# Tuning a nanobody against a helical face of an ABM domain-containing protein

The nanobody (VHH) in this exercise covers a helical surface of an ABM domain-containing protein, where nonpolar side chains lie among charged ones. All structures and changes in binding here come from computation, and none has been measured.

Target sequence: MIYEIALLPIHPTHVDTFTHAFAEVAPLLSRAKGHVSHVLAQGIESPHQFNLIVQWQTLEDHAPGFEASEDHQVFMAHLTPYFSEEPTVYHVQGGAFETHAPTSPGGARLDDNRPTP

Starting nanobody: QVQLQESGGGLVQAGGSLRLSCAASGSITNVFFTTWYRQAPGKQREWVATMFGSGTPLYASSVEGRFTLSRDNAKNTVYLQMNSLKPEDTAVYYCNLLTASGDYWGQGTQVTVSS

The predicted pose of the binder on its target:
Amino acid sequence: MIYEIALLPIHPTHVDTFTHAFAEVAPLLSRAKGHVSHVLAQGIESPHQFNLIVQWQTLEDHAPGFEASEDHQVFMAHLTPYFSEEPTVYHVQGGAFETHAPTSPGGARLDDNRPTP
Amino acid sequence: QVQLQESGGGLVQAGGSLRLSCAASGSITNVFFTTWYRQAPGKQREWVATMFGSGTPLYASSVEGRFTLSRDNAKNTVYLQMNSLKPEDTAVYYCNLLTASGDYWGQGTQVTVSS
């Protein structure tokens, strides 16, 4: 299983509208060959830093597959005006998330991993 | 089960205008996009403009400011108004429709801009 990690720095004035802009182009990503799933997550420590995490069947399905596609041209044309600087993209290999029910209620804060200001 | 028909192409002098239509018929469900592409002889197909289901338009930099998308929902038709046409706009223009049920293409309409 391949995960793309895309770090998306967003202009502070565009933070409130970026999720909607992404939702408009998300079908281009979802229909890409080898796409399995994705999530767009806003940074907690840096609220104008978004993370796009995409699960691909193979590395080649994302790069060069999706990146060379006509759909990617539309995807990037719509999103690029929101970026304050060039995104950082890298790939990792791993399994699916463990789906156990959380047993640490309220305190499901990960105390040893909780972000500090 | 969805059919697209492009129309409105033709021969026009540089600086002139044309309006292309992309009319959809059949069992149309939940439209995500309507996109215009163009292909000139010997060149790769090029993205021109996209109308999102929300009504938001998006344009390639080569046509922004000259081309305008609009939509008539009652007719299931997207229009591409092309102003200030240049010889480099000469191409076959194709309409693409992405819906929940599939991806559909028209046959294309020729646009020729003479100098």

Numbering is sequential along each chain, without an antibody numbering scheme. The nanobody's CDR1 initially covers target Glu24, Val25, Pro27 and Leu28, and CDR2 lies over Glu24, Val25, Val74, Ala77 and His78. CDR3 meets target Arg31, while the framework reaches Glu70, Val74 and Ala77.

All mutations are in the nanobody. Each candidate is built on and compared with the template, the best design so far.

## T56V

Q: If I introduce T56V, does predicted binding go down?

A: Yes, it drops sharply. Thr56 in CDR2 hydrogen-bonds to target Glu24. Valine has a similar shape but no hydroxyl, and the candidate cannot be placed reliably on the target. This template may depend on that bond.

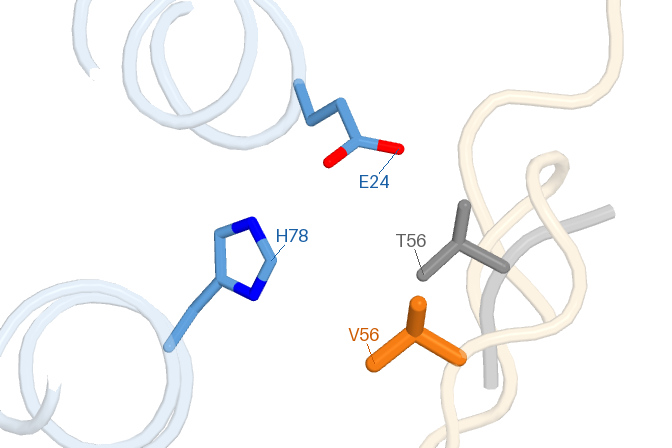
T56V is shown near target Glu24 and His78, with the old side chain gray, the new one orange and target residues blue. Dashes in these pictures mark polar contacts in a single prediction; the description keeps to bonds found in a majority of the models.

## F33S/T50R

Q: What is the expected binding outcome of F33S/T50R?

A: Probably greatly diminished binding. Phe33 in CDR1 rests against target Glu24, Val25, Pro27 and Leu28, and Thr50 in CDR2 against Val74. No dependable complex emerges. Serine may leave a gap and arginine may crowd a nonpolar contact, but their effects cannot be separated.

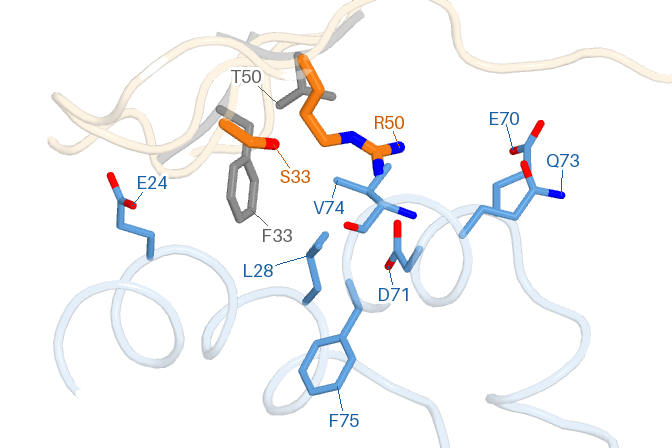
F33S/T50R is overlaid on the template's pose, with target residues including Glu24, Leu28 and Val74.

## F52L/T99L

Q: Can F52L/T99L be regarded as beneficial for engaging the target?

A: Yes, it is predicted to be highly beneficial. In CDR2, Leu52 keeps the contacts Phe52 made with target Glu24, Val25 and His78, and framework Trp47 gains one with target Gln73. Position 99 in CDR3 has no lasting target contact before or after. The smaller leucine at 52 may let the surfaces settle together, though neither mutation is tested alone. This candidate becomes the template.

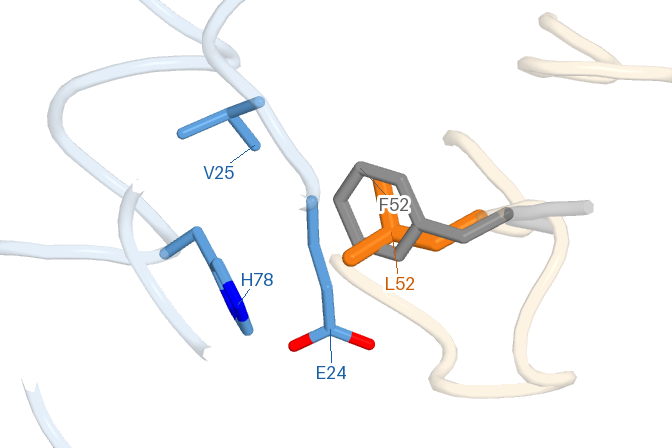
F52L is shown with target Glu24, Val25 and His78.

## F33M/L52P

Q: Suppose I introduce F33M/L52P. What happens to predicted binding?

A: It decreases steeply, and the binding geometry becomes uncertain. Phe33 and Leu52 both lean on target Glu24 and Val25 in the template. Methionine lacks the flat ring, while proline could distort CDR2, so either may be responsible.

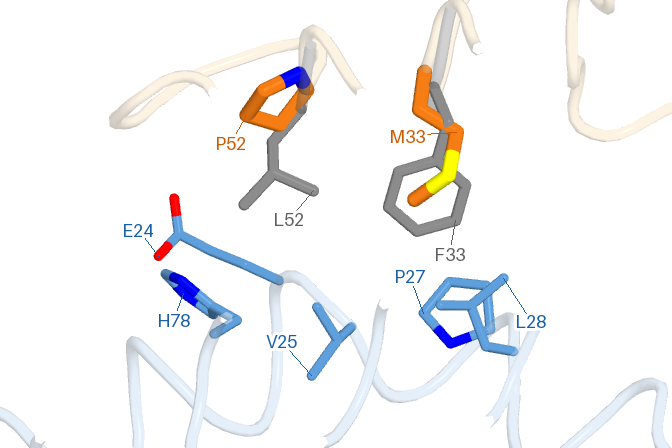
F33M/L52P is superimposed on the template's pose beside target Glu24, Val25, Pro27, Leu28 and His78.

## L98V

Q: If I introduce L98V, does predicted binding go down?

A: No, it holds about steady. Leu98 in CDR3 only grazes target Arg31 in this template, as does valine, which suggests the extra length adds little. Nanobody Phe33 loses its contact with target Glu24 at no evident cost. The mutation is not kept.

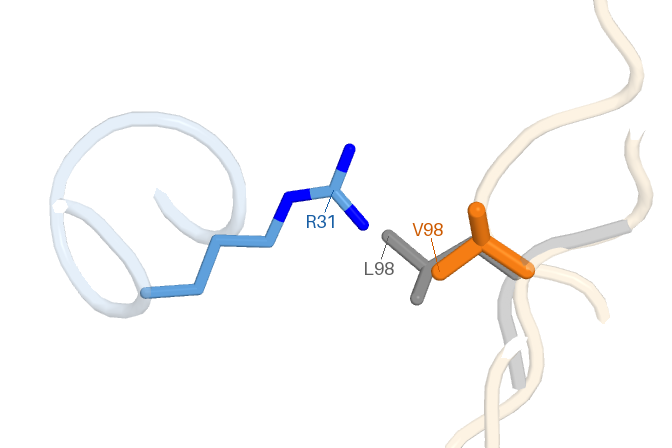
L98V is shown next to target Arg31.

## D103E

Q: What is the expected binding outcome of D103E?

A: Probably improved binding. Asp103 in CDR3 formed a salt bridge with target Arg31 in the starting design but hardly reaches it in this template. Glutamate makes the bridge, plausibly because an extra methylene carries the same negative charge farther. D103E joins the template.

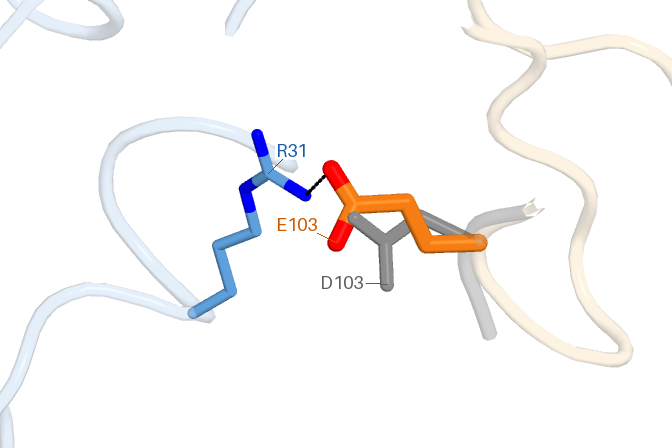
D103E is shown with target Arg31.

## A100P

Q: Can A100P be regarded as beneficial for engaging the target?

A: No, it is predicted to be inconsequential. Neither alanine nor proline at this CDR3 position stays in touch with the target, and the loop apparently accepts the stiffer backbone. The template stands.

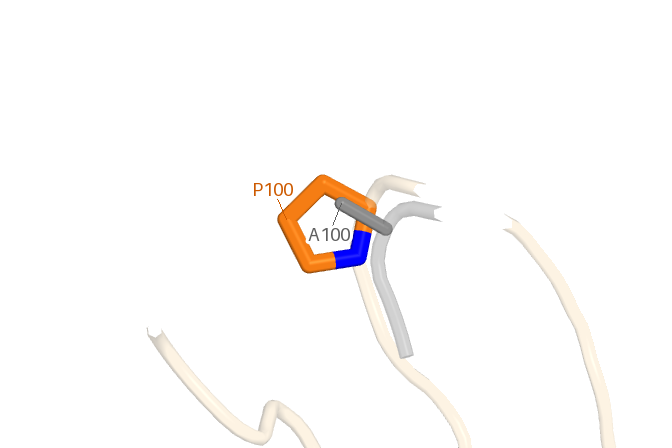
A100P is shown with no target residue near enough to draw.

## N30D/T56V

Q: Suppose I introduce N30D/T56V. What happens to predicted binding?

A: It essentially stays put, so neither mutation is kept. Position 30 in CDR1 makes no sustained target contact as either residue. Thr56 now merely brushes target His78, and valine does likewise. With the hydrogen bond to Glu24 already absent, the hydroxyl seems dispensable, unlike in the starting design.

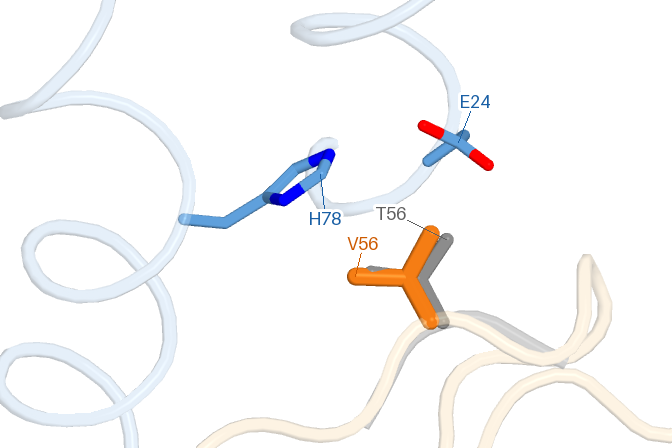
T56V is shown near target Glu24 and His78.

## G53K/T56V

Q: If I introduce G53K/T56V, does predicted binding go down?

A: No, it holds roughly steady. In CDR2, Lys53 finds no lasting partner on the target, just like Gly53, and Val56 again skims target His78. This supports the idea that the cost of T56V depends on the template. Neither mutation carries forward.

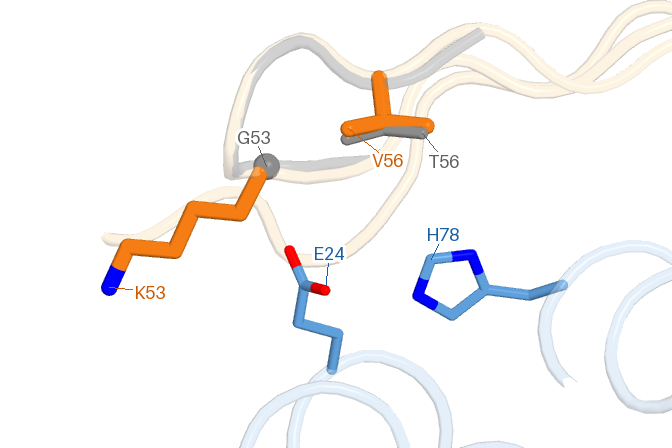
G53K/T56V is shown with target Glu24 and His78.

## S101N

Q: What is the expected binding outcome of S101N?

A: Probably unchanged binding. One small polar residue replaces another in CDR3, and neither engages the target consistently, so there seems little to gain or lose. Ser101 stays.

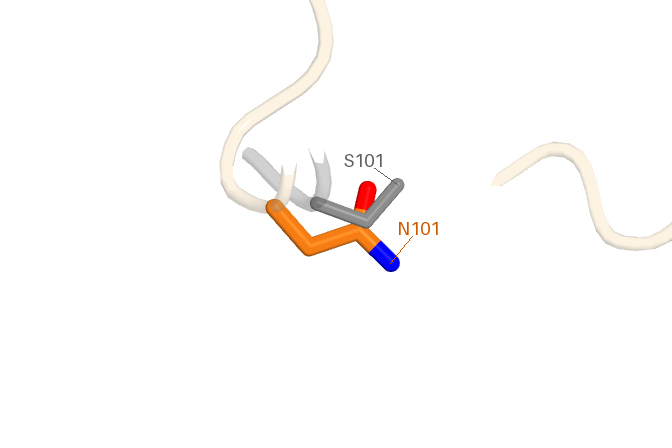
S101N is shown with no target residue within drawing range.

## L58P/L98S

Q: Can L58P/L98S be regarded as beneficial for engaging the target?

A: No, it is predicted to be severely detrimental. Pro58 in CDR2 still sits against target Ala77 and His78, and Ser98 turns a glancing contact with target Arg31 into a hydrogen bond. However, nanobody Leu52 loses touch with target Glu24. These contacts hardly explain so large a fall. Proline may strain the backbone, or serine may remove nonpolar support within the nanobody.

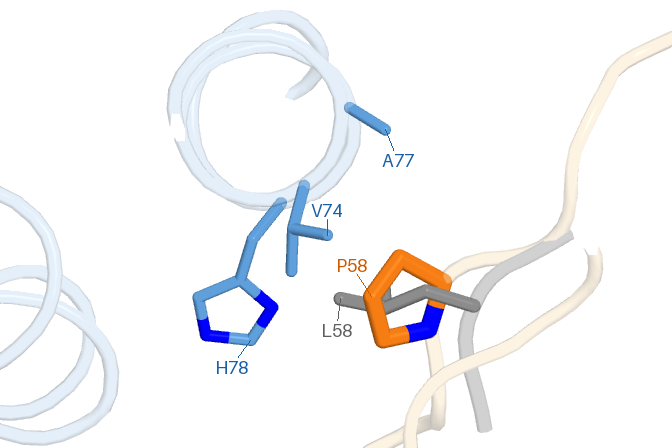
L58P is shown with target Val74, Ala77 and His78.

## F33I/E103K

Q: Suppose I introduce F33I/E103K. What happens to predicted binding?

A: It decreases greatly. Of the patch Phe33 covered, Ile33 retains only target Leu28. Lys103 forms a salt bridge with target Asp71 but puts a positive charge against Arg31, which glutamate attracted. Nanobody Leu98 gains contact with target Pro27, while Trp47 leaves target Gln73 and Leu58 leaves target Ala77. Reduced packing and repulsion could both contribute.

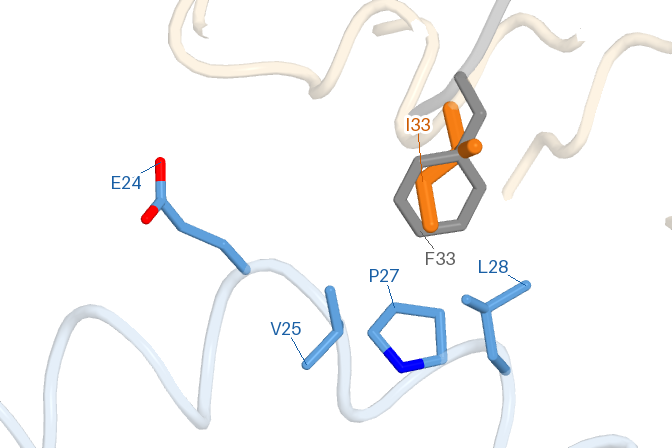
F33I is shown with target Glu24, Val25, Pro27 and Leu28.

## F33R/S54G

Q: If I introduce F33R/S54G, does predicted binding go down?

A: Yes, it drops heavily, with no trustworthy placement on the target. Arginine brings charge to the largely nonpolar patch under Phe33. Glycine removes the hydroxyl with which Ser54 in CDR2 hydrogen-bonds to target Glu24. The share of each is unknown.

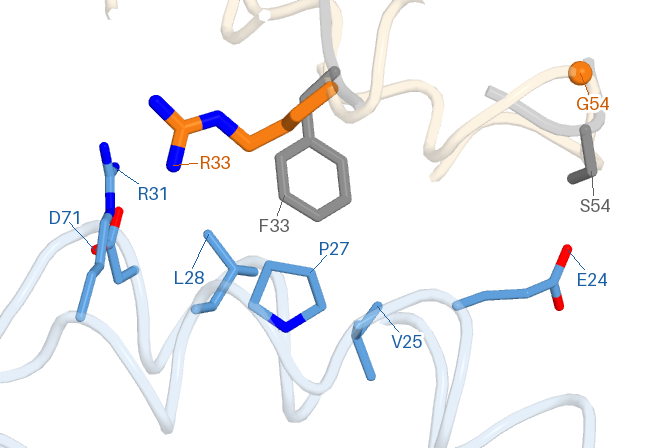
F33R/S54G is overlaid on the template's pose, with target residues including Glu24, Val25, Pro27 and Leu28.

## F33G

Q: What is the expected binding outcome of F33G?

A: Probably much weaker binding, and the model settles on no reliable arrangement. This candidate isolates position 33. Glycine has no side chain to cover target Val25, Pro27 and Leu28, and it may also loosen CDR1, suggesting that Phe33 anchors the interface.

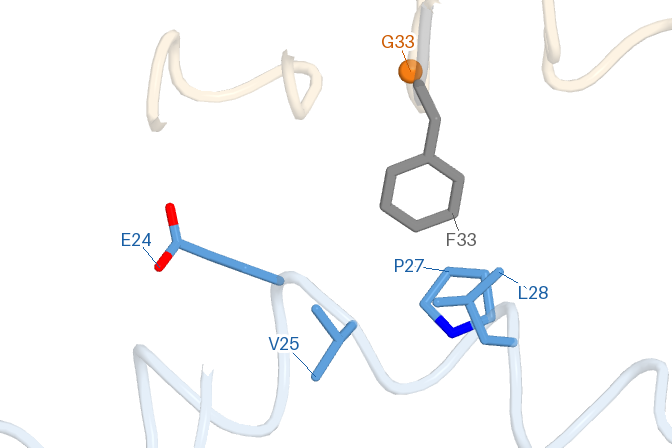
F33G is superimposed on the template's pose beside target Glu24, Val25, Pro27 and Leu28.

## F33L/E103Y

Q: Can F33L/E103Y be regarded as beneficial for engaging the target?

A: No, it is predicted to be strongly detrimental. Leu33, like isoleucine, reaches only target Leu28, hinting that hydrophobicity cannot replace the ring's breadth. Neutral Tyr103 gives up the salt bridge and scarcely meets target Arg31. Nanobody Leu58 also loses target Ala77. Either mutation could account for the decline.

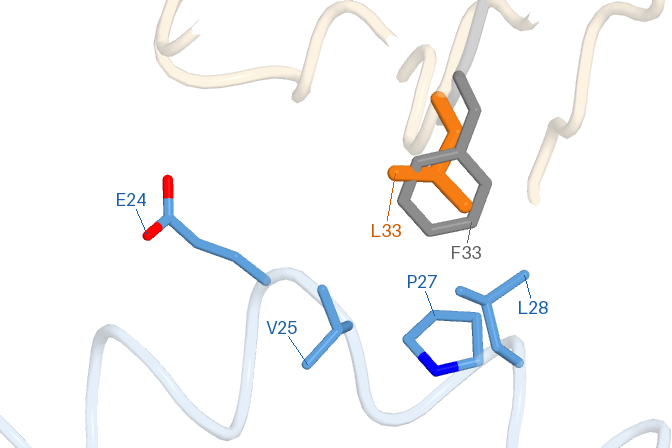
F33L is shown with target Glu24, Val25, Pro27 and Leu28.

## E103I

Q: Suppose I introduce E103I. What happens to predicted binding?

A: It decreases sharply, and the complex can no longer be modelled with confidence. Isoleucine cannot form Glu103's salt bridge with target Arg31. Since even the loosely engaged aspartate supported a complex, negative charge here probably matters beyond the bridge itself.

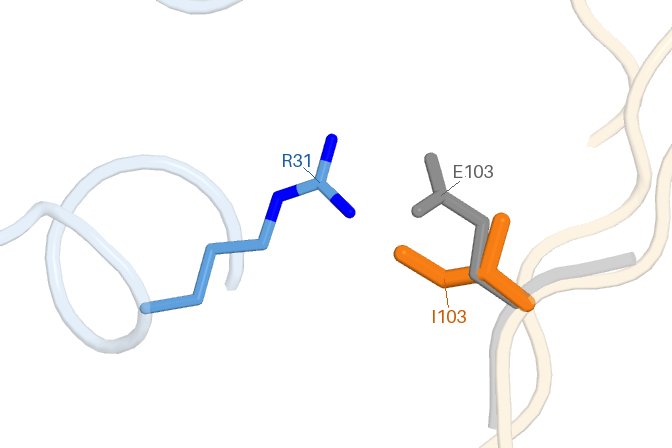
E103I is overlaid on the template's pose near target Arg31.

## What this target wants from a binder

The best design carries F52L/T99L/D103E. It has a confidently modelled interface and is predicted to bind far better than the start.

Final nanobody: QVQLQESGGGLVQAGGSLRLSCAASGSITNVFFTTWYRQAPGKQREWVATMLGSGTPLYASSVEGRFTLSRDNAKNTVYLQMNSLKPEDTAVYYCNLLLASGEYWGQGTQVTVSS

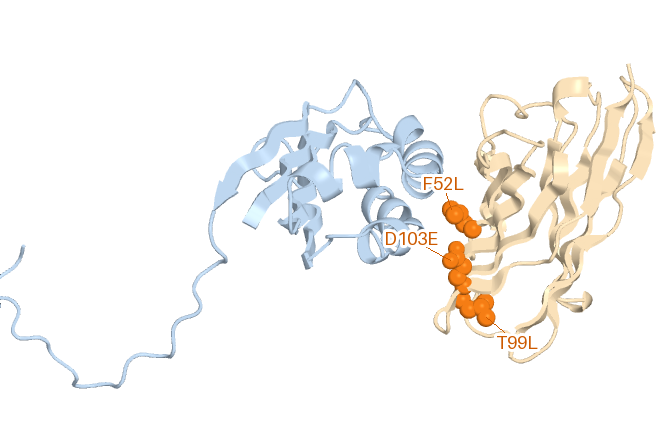
The final complex shows the target in pale blue, the nanobody in pale orange and the mutated side chains as orange spheres.

The predictions favor a broad aromatic ring at nanobody position 33, covering target Val25, Pro27 and Leu28, and an acidic residue at 103 facing target Arg31, with glutamate ahead of aspartate. They also favor Leu52 against target Glu24, Val25 and His78, although its gain comes only together with Leu99.

Other contacts persist without being tested singly. Nanobody Ser54 offers a hydroxyl to target Glu24, and Arg45 a positive charge to target Glu70. Nanobody Phe32 covers target Pro27, Tyr37 meets target Glu70, and Trp47, Thr50 and Leu58 together cover target Gln73, Val74, Ala77 and His78.

The predictions argue against replacing Phe33 or removing the negative charge at 103. Arginine at 50, glycine at 54, serine at 98 and proline at 52 or 58 warrant caution, though each appears only in a double mutant. The changes tried at 30, 53, 100 and 101 offer little, and valine at 56 appears tolerable only in a template that no longer uses Thr56's hydrogen bond.